# Swaps in an antibody Fv against ferredoxin III

The target is bacterial ferredoxin III.

Target sequence: MNKIVSYTRAGKPWAPRFIESIDIEKCLGCGRCYKVCGREVLELIEKPFEEEEDEFGDDMGNKVMSIVNRENCIGCEACAKACTRKCHVHIEL

Starting Fv, numbered sequentially along its heavy and light chains: VH: QVQLVESGGGVVQPGRSLRLSCAASGFTFSNKEMHWVRQAPGKGLEWVAVIGVKSSNNYSVDSVKGRFTISRDNSKNTLFLQMNSLRAEDTAVYYCAKLIFGFGSKKKSAVWGQGTTVTVSS VL: QSVLTQPPSVSAAPGQKVTISCSGSSSIMGLFEVSWYQQLPGTAPKLLIYDDNKRASGIPDRFSGSKSGTSTTLGITGLQTGDEADYYCGTLGLFEIGIVFGGGTKLTVL

Co-folded model of the target and the binder:
């Protein structure tokens, strides 16, 4: 099976590492990875079984990042670099 | 009435330890991310640490990593900061806070305690 | 040294208007919403503005916020002597650990 190879502007080859999973147990819902990605790969969601506003009217701290369009990932790993909790797992395809 | 009250500050020599406590009341503490922020005398605000809803989900600024540990006891509505190997540069007022951490479209709020003073000097 | 830049001080007479700026690089300022905090002498900070331009509960409409690119501004009109305080901006930085605060601006009401 042939590995996917990409190239820099100067023609230097590199192996993209595509998003595989996000560890929602580590995720604090800060949104850094979402903001840096820009390719509609990720979306901030409520955890599956709780979505109640708190008594301040805030978005709850139960928000986590989810992968919604993995096919849009180009393997740049920018999301992992922005994550202070190291939640993102990337793999070569 | 929403309130955060810090305690445990004091004067200590370098290398010693202190444990700060923050008592929360008037809101559901157990489902809030909680923070410590400090302010050195005459200086600005410096974020120190956050702990998530799940206590194992925490991290801190690099300058205190390995020395300070943030923790919580939800049964007592209490946030903690264990400060080991204290240095003169750790001298500050330490605030417990519920802060805006992340994004979303809904109304947001912040709550700060009154602060507790830590002085590290010989 | 803070990576968010605020003027160290500003001053104006009672009844006047003042603005306080906060700026930084696009990796710090350009992606996340900015909050503004007031710290009266000897007290804890209090939230004034969240999401760049929304007033916190109980904050009068003479306090306002705006953001353009990597620069934000807190505006205070109808200055009162009780507005004399330190003012901080705060935001998430893309690569910064935790919340980044500006260095603070001392407002003097003359």

All structures and binding changes are predictions from a computational model, not measurements.

## Trial 1: light Leu92→Asn

The light Leu92→Asn mutant has diminished predicted binding. Light Leu92, in CDR-L3, only grazes target Cys30 and Arg32, yet with asparagine the binder cannot be placed reliably. Such slender contacts explain little, though the site may prefer a nonpolar side chain. The starting design remains the template, the best design so far.

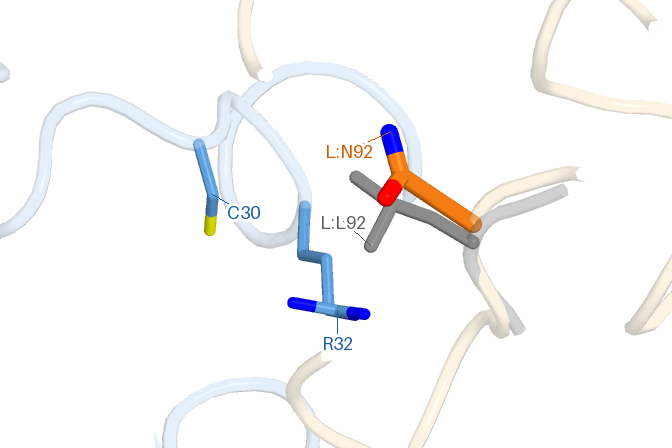
Light Leu92→Asn, with the old side chain gray, the new one orange, and target Cys30 and Arg32 blue. In every panel, a dashed line is a polar contact in that particular model; the text counts only contacts that most of the models share.

## Trial 2: heavy Ser56→Gly + light Ile97→Pro

When heavy Ser56→Gly + light Ile97→Pro is modeled, the complex is greatly stabilized. In CDR-H2, serine only brushes target Arg85, whereas glycine hydrogen-bonds to it through the backbone. In CDR-L3, proline keeps isoleucine's faint contact with target Thr84 and adds one with Arg32.

Light Leu92 now rests against target Arg32, while CDR-H1 loses some contacts with target Asp54 and Glu55. Glycine may let one loop bend and proline may stiffen the other, but their contributions cannot be separated. Both enter the template.

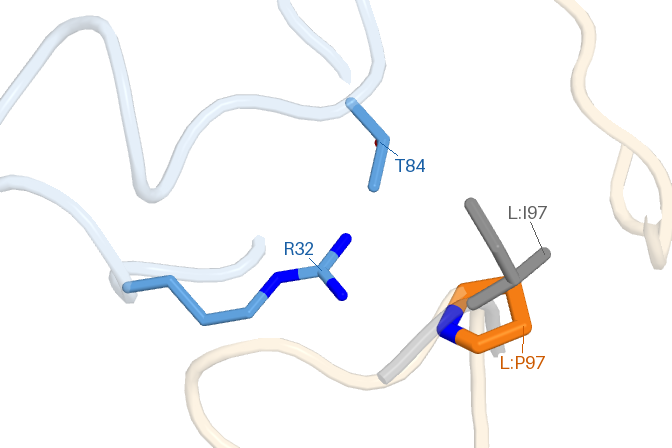
Light Ile97→Pro beside target Arg32 and Thr84.

## Trial 3: light Leu94→Arg

With light Leu94→Arg included, the binder is expected to fall far short of the template. The CDR-L3 leucine lies against target Arg32 and Val36, while the arginine variant has no dependable binding arrangement. The swap probably removes a nonpolar contact and brings two positive charges together. Leucine stays.

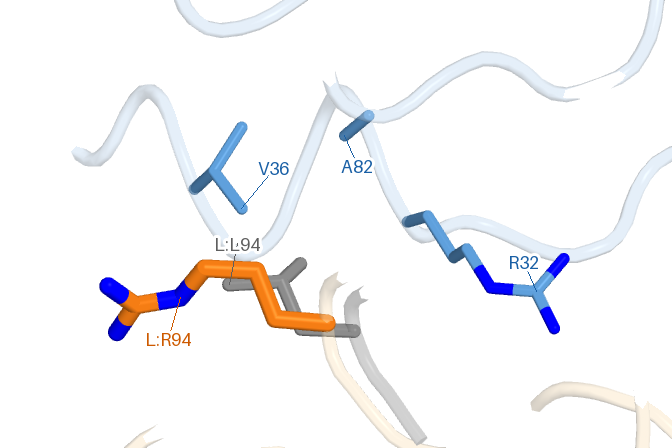
Light Leu94→Arg with target Arg32, Val36 and Ala82.

## Trial 4: heavy Glu33→Phe + heavy Gly104→Glu

The binder with heavy Glu33→Phe + heavy Gly104→Glu is predicted to bind more weakly than the template. In CDR-H1, glutamate meets target Gly61, and phenylalanine meets Leu28 instead. In CDR-H3, glycine's marginal contact with target Lys63 gives way to glutamate against Met60.

Heavy Lys54 comes near the like-charged target Lys47, and heavy Asn57 loses a hydrogen bond to the target Lys26 backbone. Either swap could be responsible, and neither is kept.

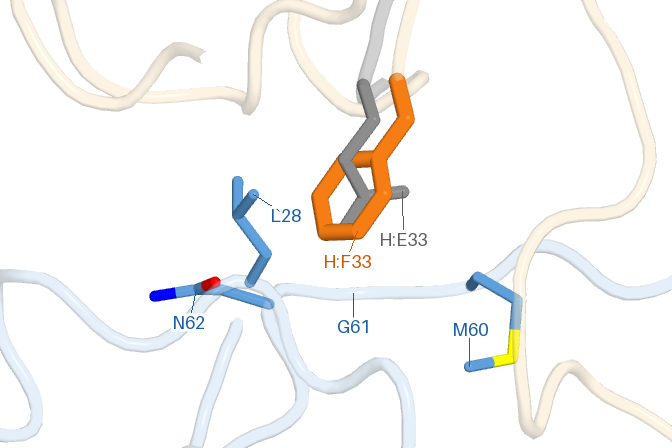
Heavy Glu33→Phe with target Leu28, Met60, Gly61 and Asn62.

## Trial 5: heavy Lys32→Val

Introduced into the binder, heavy Lys32→Val leaves predicted affinity roughly conserved. Valine keeps this CDR-H1 position against target Phe56 but gives up lysine's salt bridge to Asp54. Heavy Phe103 loses contact with target Lys35, while heavy Ser105 gains hydrogen bonds to target Asp58 and Asp59, which may compensate. The template is unchanged.

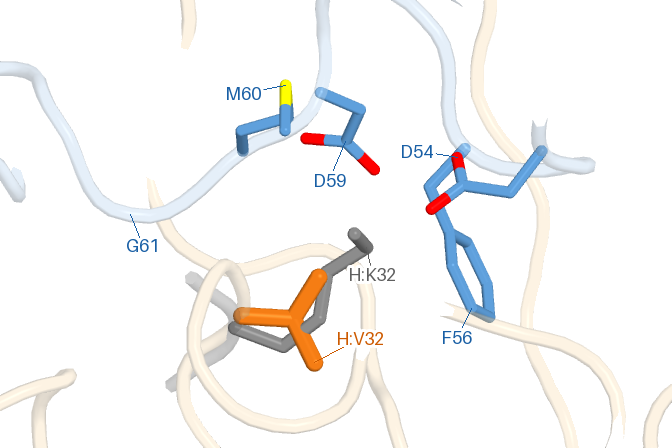
Heavy Lys32→Val near target Asp54, Phe56 and Asp59.

## Trial 6: heavy Phe101→Trp

The heavy Phe101→Trp mutant shows enhanced predicted binding. The CDR-H3 phenylalanine sits against target Leu28 and Cys30. Tryptophan keeps the Cys30 contact and hydrogen-bonds to the Leu28 backbone. Its ring NH, a donor that phenylalanine lacks, plausibly explains the gain.

Other contacts rearrange: heavy Glu33 gains a salt bridge to target Lys63, while light Leu94 and Phe95 ease off target Arg32 and Ala82, respectively. Tryptophan joins the template.

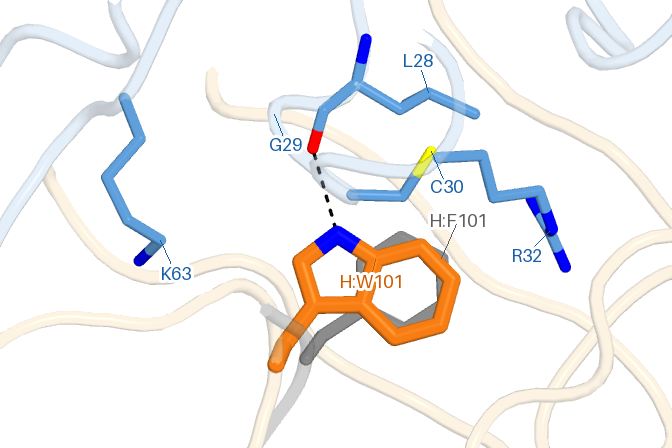
Heavy Phe101→Trp with target Leu28, Gly29 and Cys30.

## Trial 7: heavy Thr28→Lys

With heavy Thr28→Lys included, the binder is expected to track the template closely. The CDR-H1 threonine skims the target's acidic stretch from Glu52 to Glu55. Lysine, despite its complementary charge, only brushes Glu52 and Asp54 and forms no salt bridge. Heavy Asn31 loses contact with target Phe49. Threonine is retained.

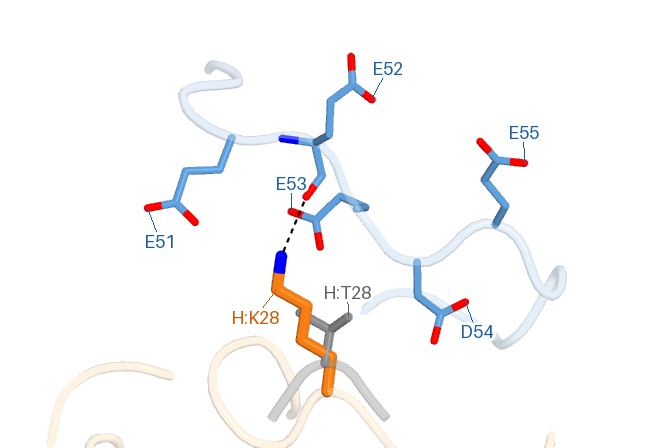
Heavy Thr28→Lys alongside target Glu51 through Glu55.

## Trial 8: heavy Lys108→Tyr + light Gly93→Tyr

When heavy Lys108→Tyr + light Gly93→Tyr is modeled, the complex is destabilized. In CDR-H3, lysine just reaches target Asp59, and tyrosine finds no lasting partner. In CDR-L3, tyrosine preserves glycine's backbone hydrogen bond to target Arg32.

Heavy Glu33, Lys98 and Lys106 lose their salt bridges to target Lys63, Asp59 and Glu46, respectively. The added bulk may disturb the loops, though neither swap can be singled out. Both are dropped.

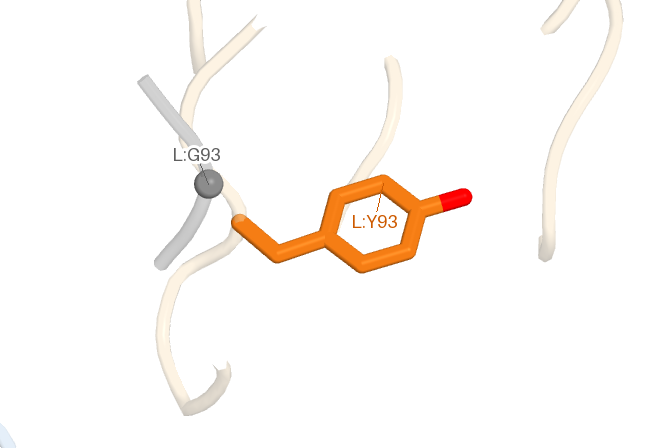
A close-up of light Gly93→Tyr.

## Trial 9: light Phe32→Pro

Introduced into the binder, light Phe32→Pro severely compromises predicted affinity. The CDR-L1 phenylalanine covers target Gly31, Arg32 and Lys35, whereas proline makes no consistent contact. The binder shifts on the target, and heavy Phe103 leaves target Tyr34. Both the missing aromatic ring and proline's constrained backbone may contribute. Phenylalanine stays.

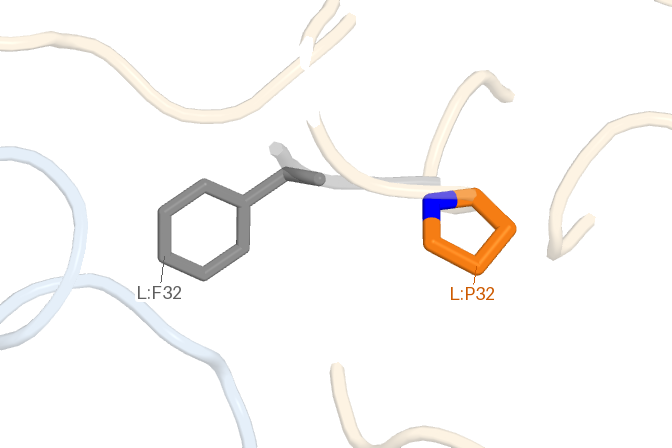
Light Phe32→Pro, with the old binder superimposed on the new pose.

## Trial 10: light Leu92→Glu

The light Leu92→Glu mutant has sharply diminished predicted binding. In this template, the leucine fits against target Cys30 and Arg32. Glutamate scarcely reaches Cys30 and forms no salt bridge with Arg32, and CDR-H3 contacts also rearrange. Together with the asparagine result, this suggests that the site needs nonpolar surface more than polarity or complementary charge. The template keeps leucine.

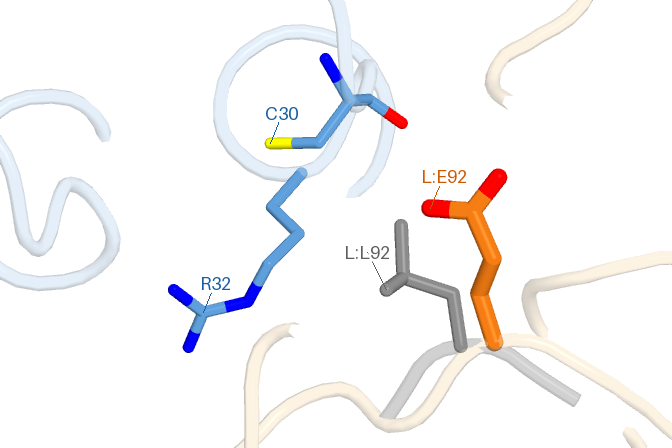
Light Leu92→Glu beside target Cys30 and Arg32.

## Trial 11: heavy Asn57→Lys

When heavy Asn57→Lys is modeled, the stability of the complex is essentially unaffected. The CDR-H2 asparagine hydrogen-bonds to target Arg85 and the backbones of Glu25 and Cys27, and lies against Lys26 and Leu28. Lysine bonds to the backbones of target Ile24 and Cys27 and rests on Glu25. Either donor apparently suits this loop's backbone. Asparagine is kept.

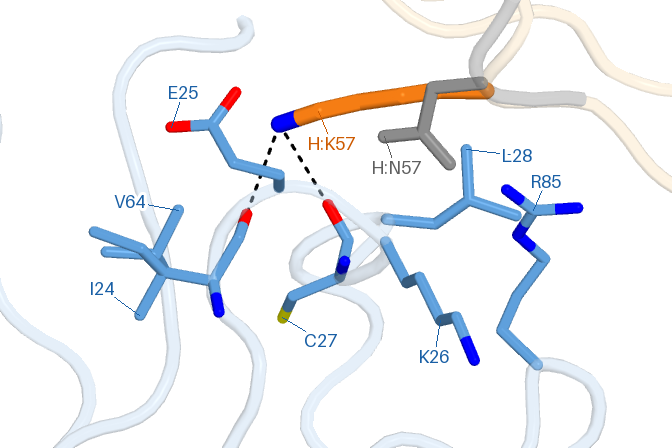
Heavy Asn57→Lys with target Ile24 through Leu28, and Arg85.

## Trial 12: light Phe32→Lys

As long as light Phe32→Lys is included, the binder is expected to underperform the template by a wide margin. The ring's contacts with target Gly31, Arg32 and Lys35 shrink to a glancing touch on Lys35, and heavy Phe103 again leaves target Tyr34. As with proline, losing the ring is the likely cause, perhaps compounded here by charge repulsion. The swap is discarded.

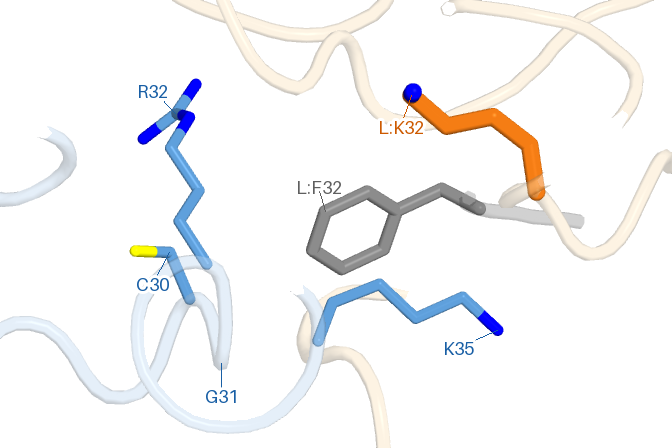
Light Phe32→Lys with target Cys30, Gly31, Arg32 and Lys35.

## Trial 13: heavy Glu33→His

The binder with heavy Glu33→His is predicted to bind more strongly than the template. Glutamate's salt bridge to target Lys63 is lost, but histidine hydrogen-bonds to the target Leu28 backbone and nestles against Leu28 and Gly61. Neighboring heavy Asn31 and Lys32 gain contact with target Met60, while contacts with target Asn62 recede.

Histidine may benefit from combining a ring with a donor. Phenylalanine also reaches Leu28, without that bond, but its companion swap in trial 4 clouds the comparison. Histidine enters the template.

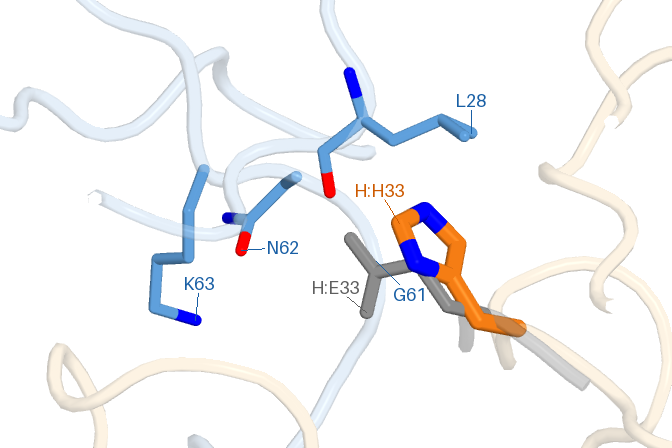
Heavy Glu33→His with target Leu28, Gly61, Asn62 and Lys63.

## Trial 14: heavy Lys107→Phe

Introduced into the binder, heavy Lys107→Phe lowers predicted affinity. The CDR-H3 lysine hydrogen-bonds through its backbone to target Asp58, whereas phenylalanine merely skirts target Gly57 and Asp58. Because the lost bond involves the binder's backbone, the effect may be indirect, through loop shape or reduced attraction to this acidic region. Lysine stays.

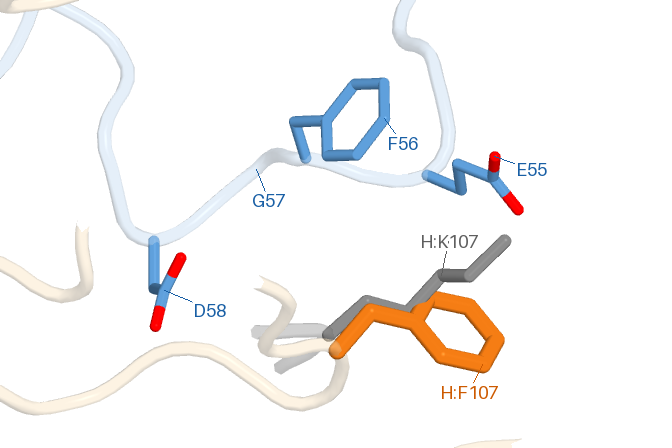
Heavy Lys107→Phe near target Glu55 through Asp58.

## Trial 15: light Phe95→Pro

The light Phe95→Pro mutant shows greatly diminished predicted binding. The CDR-L3 phenylalanine leans on target Lys81 and Ala82, both helical, while proline holds no persistent contact. The swap probably removes a nonpolar anchor and may distort the loop. It is not carried forward.

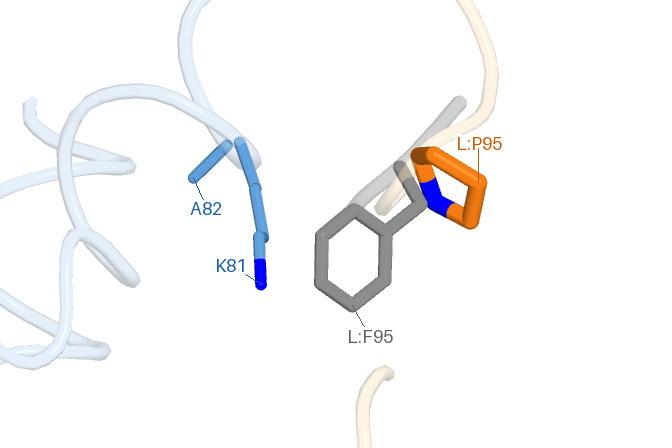
Light Phe95→Pro beside target Lys81 and Ala82.

## Final design

The best design is the template from trial 13, carrying heavy Glu33→His + heavy Ser56→Gly + heavy Phe101→Trp + light Ile97→Pro. It is predicted to bind far better than the start, and its interface is modeled with confidence.

Final sequence: VH: QVQLVESGGGVVQPGRSLRLSCAASGFTFSNKHMHWVRQAPGKGLEWVAVIGVKSGNNYSVDSVKGRFTISRDNSKNTLFLQMNSLRAEDTAVYYCAKLIWGFGSKKKSAVWGQGTTVTVSS VL: QSVLTQPPSVSAAPGQKVTISCSGSSSIMGLFEVSWYQQLPGTAPKLLIYDDNKRASGIPDRFSGSKSGTSTTLGITGLQTGDEADYYCGTLGLFEPGIVFGGGTKLTVL

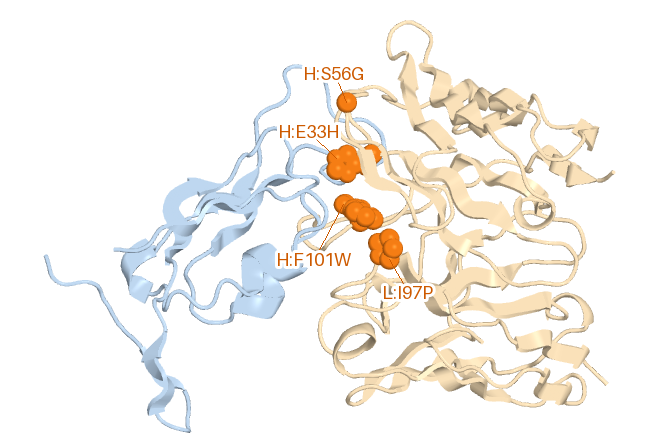
The final complex, with the target pale blue, the binder pale orange, and side chains that differ from the start as orange spheres.

## What the target wants from a binder

The predictions favor nonpolar light-chain side chains around target Cys30 to Val36, Lys81 and Ala82: leucine at light 92 and 94, and phenylalanine at light 32 and 95. At target Leu28, they favor rings that can also hydrogen-bond to the backbone, namely heavy His33 and Trp101. Heavy Gly56 and light Pro97 are supported only as a pair. Beside target Asp58, lysine is preferred to phenylalanine at heavy 107. There is more latitude at heavy 28 and 57, which tolerate lysine, and at heavy 32, which tolerates valine.

The predictions argue against proline at light 32 or 95, and against trading the nonpolar light-chain contacts for polar or charged side chains, even where the charge appears to complement target Arg32.